User: The target is a Nif11 domain-containing protein: MSMINQLKDVKTKDFAKHCYESSSVDKLREASEGSADQSEMEHWGLTEGQWEEAIVAALADHEAKE

The starting antibody Fv, numbered sequentially along each chain, is: VH: QVQLQQSGPGLVKPSQTLSLTCTVAGGSVSSSNYAWSWIRQPAGKGLEWIGRIDYDGTTYYNPSLKSRVTISVDTSKNQFSLRLSSVTAEDTAVYYCARVDAKYKDRPRGMDVWGKGTTVTVSS VL: AIRMTQSPSSLSASVGDRVTITCQASQDISIYLNWYQQKPGKAPKLLIYVANRLKTGVPSRFSGSGFGTDFTFTISSLQPEDIATYYCQQYYDDATTFGQGTKLEIK

Computed backbone of the complex, before any changes:
Amino acid sequence: MSMINQLKDVKTKDFAKHCYESSSVDKLREASEGSADQSEMEHWGLTEGQWEEAIVAALADHEAKE
Amino acid sequence: QVQLQQSGPGLVKPSQTLSLTCTVAGGSVSSSNYAWSWIRQPAGKGLEWIGRIDYDGTTYYNPSLKSRVTISVDTSKNQFSLRLSSVTAEDTAVYYCARVDAKYKDRPRGMDVWGKGTTVTVSS
Amino acid sequence: AIRMTQSPSSLSASVGDRVTITCQASQDISIYLNWYQQKPGKAPKLLIYVANRLKTGVPSRFSGSGFGTDFTFTISSLQPEDIATYYCQQYYDDATTFGQGTKLEIK
């Protein structure tokens, strides 16, 4: 079951899909361990928690295919 | 690296105020990446969250304790503290202080560093 | 307050067994769930945050999964040092709450 598809907030889900399609699993792991990216938050209209939620969902979906 | 050093009395009389202090070693209580929390555990029972204070002084408390709890920071001593008023025997527990990873301000992660605990007994 | 219910309350298993503990939230908490290990006489230790990310230094035999209301914590091959009580914790709202704990014993 895709974790991205379980996200409720539309902006968060859209960003997660973007991350899944455009970032490697290694880049998502690095992002998940760091601070929220302020530019991405502002561009996508996300709180820090929503940014993290999207990154973790995209990462989990990548890891499930491995 | 970061350690939390707990201090405070282990014996408190009913109706008094329990005061505990946690000193941050190897880090800053003022860091915007962290928040500071108190948790307690009666003997043989589960964990009960007491409250949290964020780097900017904002506090959040367990609703069941909120009327009796104050958490504060003393930046000059690099400490944060718990005051619990009007204690009864039901407040007997091990009290822990903990650091919260707060890099995500609206969803602080988890308590990644804990003090060793202070056993507090409320008894005449 | 968001209630967190763990199952089972206690269990016994043998070294090498796969152990599964569940945690159910009284409402949707998305991914905002931590797992802690508490060994006898010690403070709790954070193992897993955001439902499924292992804290640095935590052995890979530990894992977490779930979203929404139903969460699972797994030890793939139980070791003697895993004797502990395990707690889930939601941090979806400001009034974070712990599950009641699951006591794990080795046969």
């Amino acid at each position: 079951m895709s974790m991205i598809n379980q996200l409720k907030d539309v902006k968060t889900k859209d960003f997660a899909k973007h991350c899944y399609e455009s970032s490697s699993v290694d880049k998502l792991r690095e992002a998940s361990e760091g601070s929220a990216d302020q530019s991405e938050m502002e561009h996508w209209g996300l709180t820090e928690g929503q940014w993290e939620e999207a990154i973790v969902a995209a990462l989990a979906d990548h890891e499930a295919k491995e | 690296q970061v350690q939390l050093q707990q201090s405070g009395p282990g014996l408190v009389k009913p109706s008094q105020t329990l005061s505990l202090t946690c000193t941050v070693a190897g880090g800053s209580v003022s860091s915007s990446n962290y928040a500071w929390s108190w948790i307690r555990q009666p003997a043989g029972k589960g964990l009960e969250w007491i409250g949290r204070i964020d780097y900017d002084g904002t506090t959040y408390y367990n609703p069941s304790l909120k009327s009796r709890v104050t958490i504060s920071v003393d930046t000059s001593k690099n400490q944060f503290s718990l005051r619990l008023s009007s204690v009864t025997a039901e407040d007997t527990a091990v009290y822990y202080c903990a650091r919260v990873d707060a890099k995500y301000k609206d969803r602080p992660r988890g308590m990644d560093v804990w003090g060793k605990g202070t056993t507090v007994t409320v008894s005449s | 307050a968001i209630r967190m219910t763990q199952s089972p309350s206690s269990l016994s298993a043998s070294v090498g067994d796969r152990v599964t503990i569940t945690c159910q939230a009284s409402q949707d908490i998305s991914i905002y769930l931590n797992w802690y290990q508490q060994k006898p006489g010690k403070a709790p230790k954070l193992l897993i945050y955001v439902a499924n990310r292992l804290k640095t230094g935590v052995p890979s035999r530990f894992s977490g999964s779930g979203f929404g209301t139903d969460f699972t914590f797994t030890i793939s091959s139980l070791q003697p040092e895993d004797i502990a009580t395990y707690y889930c914790q939601q941090y979806y709202d400001d009034a974070t709450t712990f599950g009641q704990g699951t006591k794990l014993e080795i046969k």

Expert: All structures and binding outcomes here are computed predictions, with no laboratory measurement behind them.

User: Use H: and L: for the antibody's heavy and light chains, and no prefix for the target. Which binds more strongly, the starting sequence or a design with R to M at position H:109?

Expert: The starting sequence, by a wide predicted margin, so it remains the parent sequence. H:R109, in CDR-H3, forms a salt bridge with E52 and a hydrogen bond to the backbone of S32. Methionine is long but lacks the charge and donor groups for these bonds, which may be why the design has no reliable placement on the target.

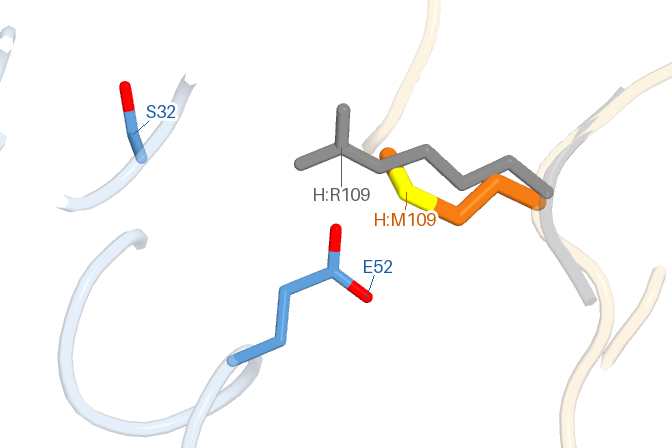
R to M at position H:109, overlaid on the parent pose near S32 and E52, with the old side chain gray, the new one orange and target residues blue. Only one of the repeated predictions is pictured each time, with dashes for its possible hydrogen bonds; the description keeps to bonds found in a majority of the models.

User: How would binding shift with Y to K at position L:49?

Expert: It is predicted to weaken sharply. The framework residue L:Y49 only grazes S32, yet with lysine the binding arrangement becomes uncertain. So faint a contact does not explain the loss.

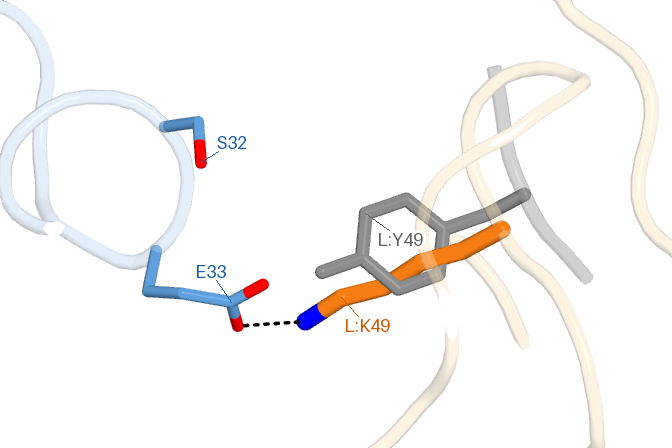
Y to K at position L:49, with target residues S32 and E33.

User: Does R to G at position H:109 make a better binder?

Expert: No, a far poorer one in the prediction, with no settled pose. Glycine removes the side chain that reaches S32 and E52, and may also loosen CDR-H3.

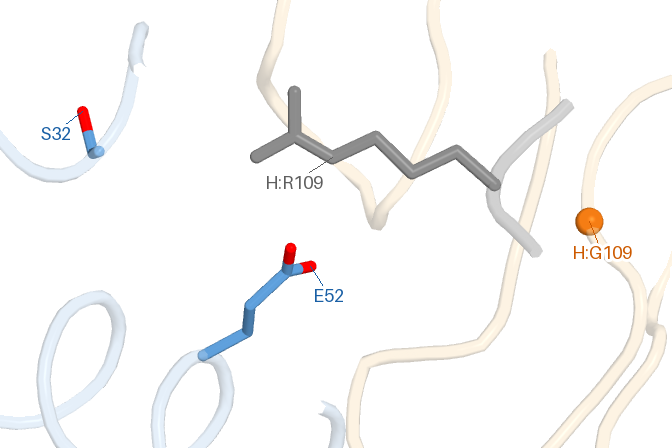
R to G at position H:109, with target residues S32 and E52.

User: What affinity change is expected from S to Q at position L:30?

Expert: A large predicted decrease. L:S30, in CDR-L1, hydrogen-bonds to E53 on a target helix. Glutamine can donate hydrogen bonds too, but the design does not dock convincingly, perhaps because the longer side chain overshoots such a close partner.

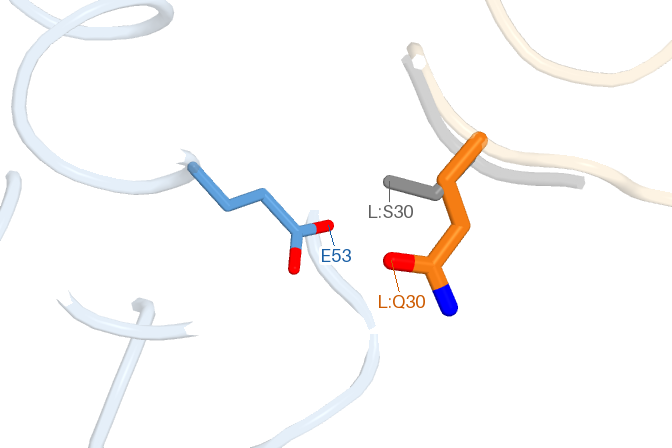
S to Q at position L:30, beside target residue E53.

User: Is R to T at position L:53 predicted to improve on the parent sequence?

Expert: No, it is a big step backward. L:R53, in CDR-L2, lies against V56 and L59 and forms a salt bridge with E63, despite the positive R29 nearby. Threonine leaves the pose unresolved, so the reach and charge of arginine probably outweigh any repulsion.

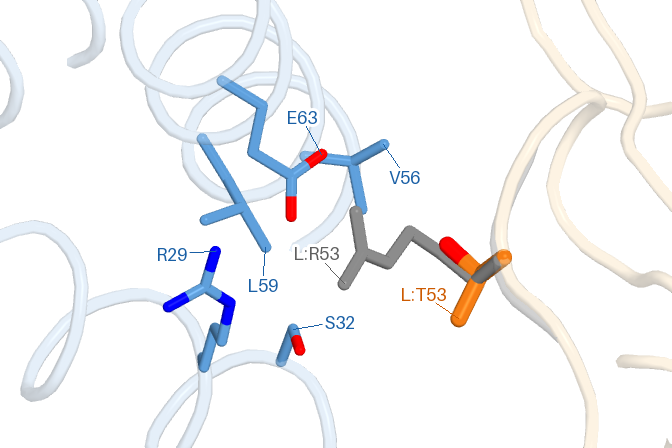
R to T at position L:53, overlaid on the parent pose near R29, V56, L59 and E63.

User: Rank R to K at position H:109 against the parent sequence.

Expert: The parent sequence is predicted to bind much more strongly. Lysine keeps the positive charge but gives no dependable complex. Engaging S32 and E52 together seems to take arginine's broad guanidinium group.

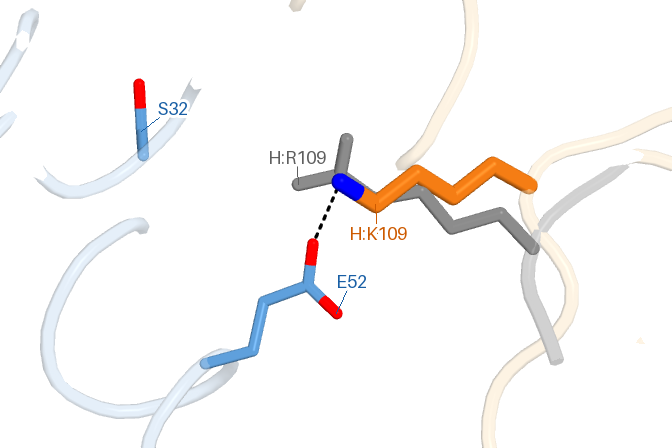
R to K at position H:109, with target residues S32 and E52.

User: How would binding respond to R to I at position L:53?

Expert: It is expected to weaken greatly. Isoleucine could in principle suit V56 and L59, but it cannot pair with E63, and no clear pose emerges. As with threonine, a short, branched, neutral side chain appears unable to replace arginine.

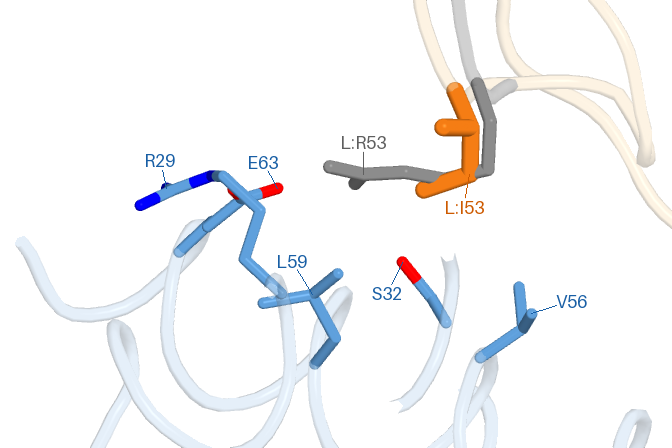
R to I at position L:53, among target residues R29, V56, L59 and E63.

User: Is the design with Y to E at position L:32 the better binder?

Expert: No, it is modelled as far poorer. L:Y32, in CDR-L1, rests against E53 and hydrogen-bonds to both that residue and the G49 backbone. Glutamate removes the ring and would bring a negative charge next to E53, either of which could account for the uncertain docking.

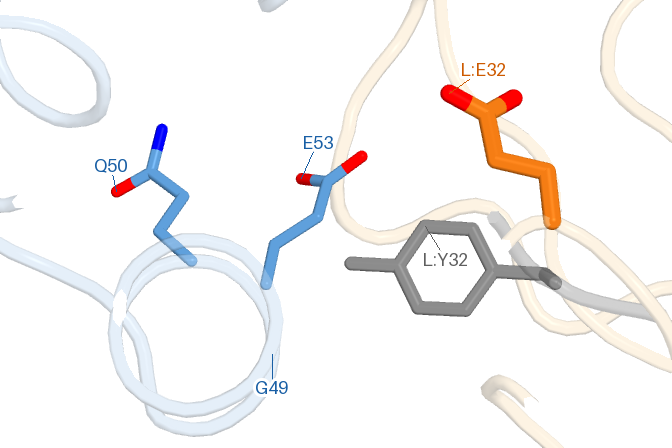
Y to E at position L:32, with target residues G49, Q50 and E53.

User: What is the expected affinity change for D to G at position L:28?

Expert: A steep computed decrease. L:D28, in CDR-L1, forms a salt bridge with K8 in a target loop. Glycine cannot, and the antibody's placement becomes doubtful. The missing charge pair is a plausible cause, as is added loop flexibility.

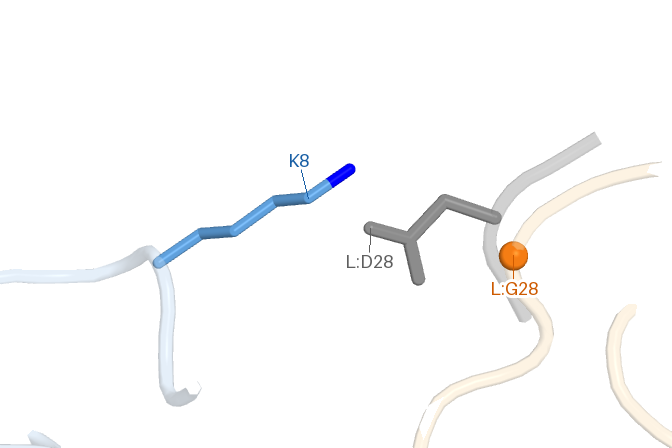
D to G at position L:28, beside target residue K8.

User: Is Y to K at position H:104, together with D to A at position H:106, an improvement?

Expert: Yes, a predicted improvement, and this design becomes the parent sequence. In CDR-H3, H:Y104 hydrogen-bonds to the G34 backbone and lies against S35, A36, E48, W51 and E52. H:K104 keeps the G34 bond and E52 contact and adds a bond to the S32 backbone. H:A106 gives up aspartate's hydrogen bonds to T47 and the G49 backbone, while its own backbone bonds to E48.

Elsewhere, H:R109 gains a hydrogen bond to S32 and a salt bridge with E33, and L:Y49 gains a hydrogen bond to E33. Packing of H:R107 with G49 and of L:R53 with V56 is lost. Lysine plausibly suits this acidic surface, but this comparison cannot credit either edit alone.

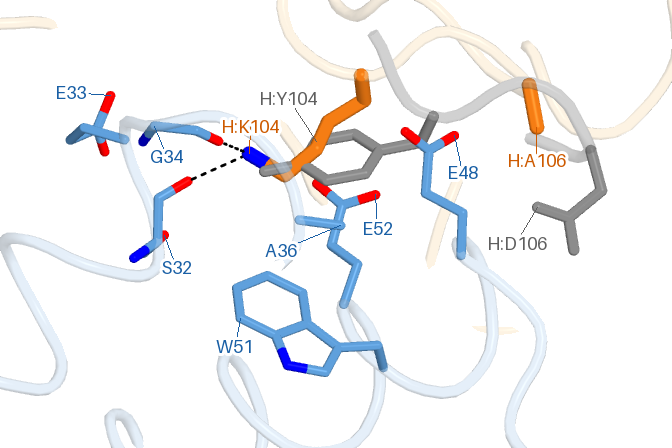
Y to K at position H:104 and D to A at position H:106, with target residues including S32, G34, E48 and E52.

User: Which binds more strongly, the new parent sequence or a design with N to G at position H:33?

Expert: The parent sequence has the stronger predicted binding. Neither residue at this CDR-H1 position touches the target consistently, so the contacts offer no explanation.

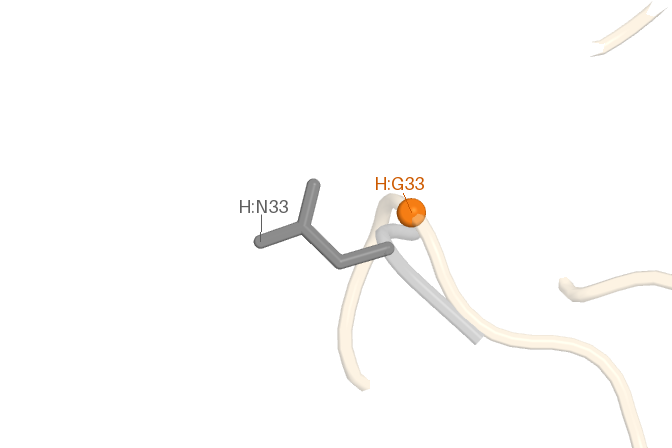
N to G at position H:33, with no target residue close enough to draw.

User: How would Y to K at position L:49 shift binding in this parent sequence?

Expert: Predicted binding again falls sharply. L:Y49 now leans against E33 and hydrogen-bonds to it. Lysine makes a salt bridge there instead, but H:K104 loses its bond to the S32 backbone, H:R109 its added bond to S32, and L:Y32 its packing with E53. The new charge pair apparently cannot repay the wider disturbance.

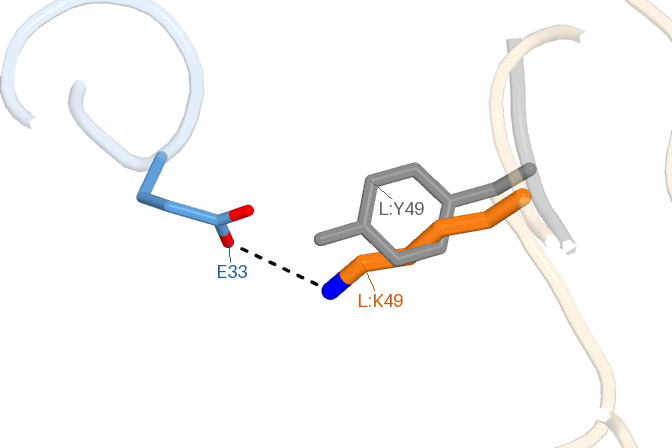
Y to K at position L:49, beside target residue E33.

User: Do D to E at position L:28 and N to S at position L:52 together give a better binder?

Expert: No, a much poorer one by prediction. L:E28 keeps the salt bridge with K8, and L:S52, in CDR-L2, only brushes M3, V56 and A60, as asparagine does. The losses are in CDR-H3: the backbones of H:K105 and H:A106 release E48, and H:R109 loses its added bond to S32. The local contacts do not explain this, and neither edit can be singled out.

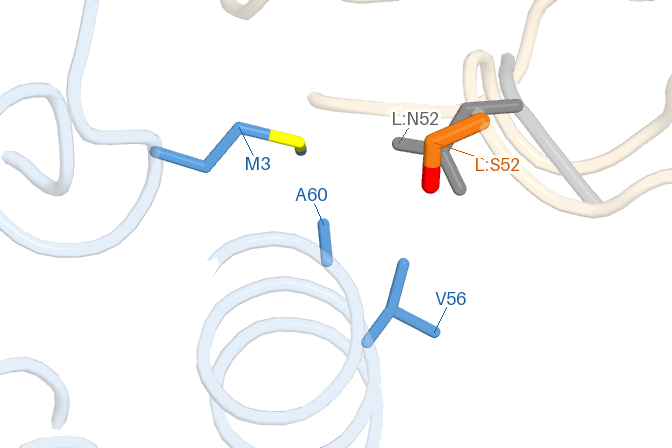
N to S at position L:52, with target residues M3, V56 and A60.

User: What should happen to affinity with S to T at position L:30?

Expert: An increase is predicted, and the edit joins the parent sequence. Threonine keeps serine's hydrogen bond to E53 and also packs against it. Unlike glutamine, it holds a hydroxyl at the same short reach, and its extra methyl group probably makes the fit snugger.

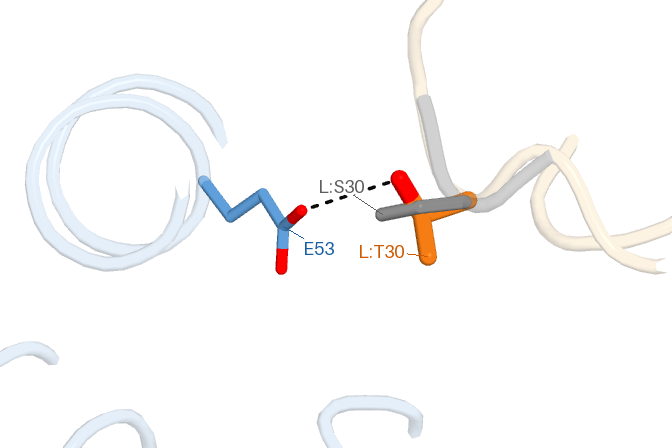
S to T at position L:30, beside target residue E53.

User: Does Y to V at position L:32 improve on that?

Expert: No, the prediction is a major step backward, without a trustworthy pose. Valine cannot make tyrosine's hydrogen bonds to E53 and the G49 backbone, and offers E53 less surface. Since it is neutral, the earlier loss with glutamate probably involves the missing tyrosine as well as any repulsion.

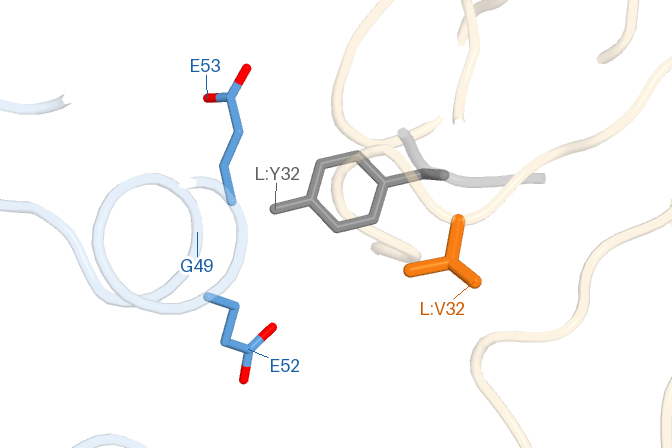
Y to V at position L:32, with target residues G49, E52 and E53.

User: Rank K to D at position H:104 plus R to Y at position H:107 against the parent sequence.

Expert: The parent sequence is modelled as far stronger. H:K104 bonds to the S32 and G34 backbones and touches E52, whereas H:R107 only skims E48 and G49. With both edits, no binding mode is well defined. Removing positive charges and adding a negative one probably suits this acidic patch badly, though each edit's share is unknown.

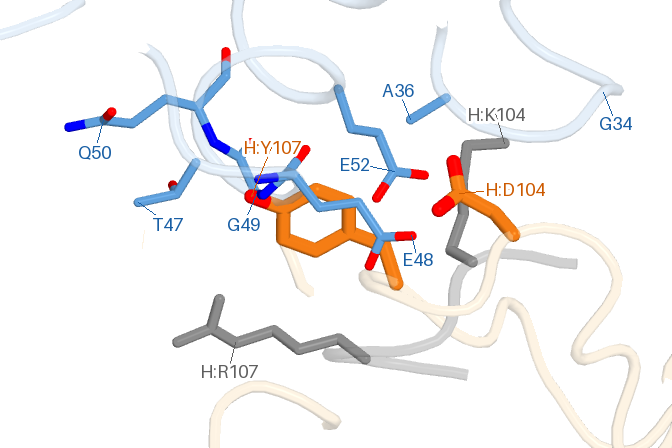
K to D at position H:104 and R to Y at position H:107, overlaid on the parent pose near G34, E48, G49 and E52.

User: How would binding change with K to F at position H:103?

Expert: It is expected to weaken a great deal. H:K103, in CDR-H3, sits against G34, and phenylalanine leaves the docking in doubt. A rigid ring may fit this target loop poorly, or the charge may matter near E33, but the contact alone does not settle it.

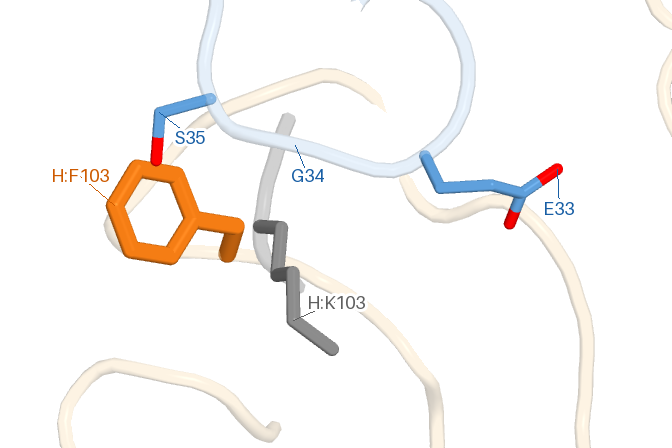
K to F at position H:103, overlaid on the parent pose near E33, G34 and S35.

User: Does A to D at position H:106 make a better binder?

Expert: Yes, it is the better predicted binder, so the original aspartate returns to the parent sequence. It keeps alanine's backbone hydrogen bond to E48 and adds packing there, without recovering the starting bonds to T47 and G49. The packing may help, but the edit also brings a negative charge close to E48, and L:Y32 loses its hydrogen bond to E53. The contacts therefore explain the gain only in part.

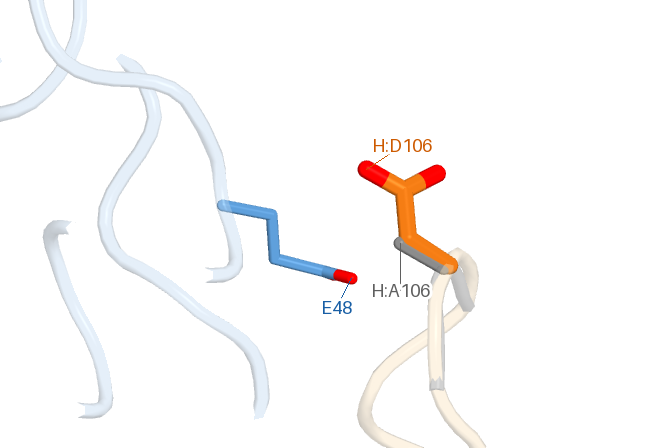
A to D at position H:106, beside target residue E48.

User: Which design is best overall?

Expert: That one, with a confidently modelled interface and far stronger predicted binding than the start: VH: QVQLQQSGPGLVKPSQTLSLTCTVAGGSVSSSNYAWSWIRQPAGKGLEWIGRIDYDGTTYYNPSLKSRVTISVDTSKNQFSLRLSSVTAEDTAVYYCARVDAKKKDRPRGMDVWGKGTTVTVSS VL: AIRMTQSPSSLSASVGDRVTITCQASQDITIYLNWYQQKPGKAPKLLIYVANRLKTGVPSRFSGSGFGTDFTFTISSLQPEDIATYYCQQYYDDATTFGQGTKLEIK

Its net edits are Y to K at position H:104 and S to T at position L:30. Because restoring H:D106 helps, lysine is the likelier source of the earlier paired gain.

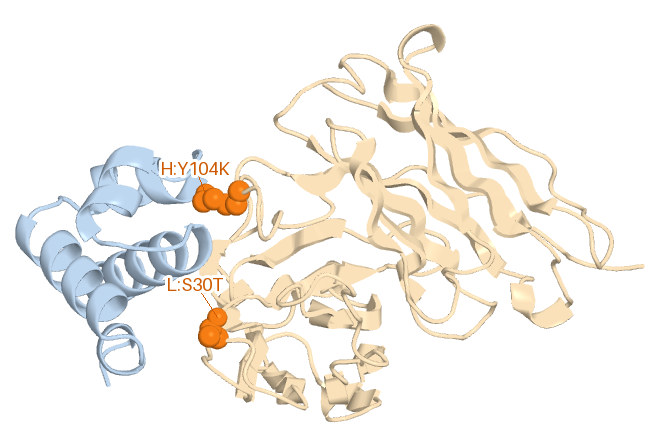
The whole final complex, with the target pale blue, the antibody pale orange and side chains that differ from the start as orange spheres.

User: What does this target want from a binder?

Expert: The predictions favor positive hydrogen-bond donors in CDR-H3 facing S32, E33, G34 and E52: specifically arginine at H:109, with lysine at H:104 and H:K103 alongside. The backbones of H:K105 and H:D106 hold E48, and aspartate is preferred to alanine at H:106, so charge matching is not the whole story.

On the light chain, they favor threonine at L:30 against E53, tyrosine at L:32 against G49 and E53, and tyrosine at L:49 against E33. L:D28 and L:R53 supply opposite charges to K8 and E63. L:I31 and L:V50 cover V56, and L:F67 meets Q6 and L7, though no edit probes these residues.

They disfavor replacing those arginines or tyrosines, and placing glutamine at L:30, phenylalanine at H:103, or glycine at L:28 or H:33. Keeping a charge or adding a salt bridge is not enough for predicted binding when the side chain's shape changes or other contacts are lost.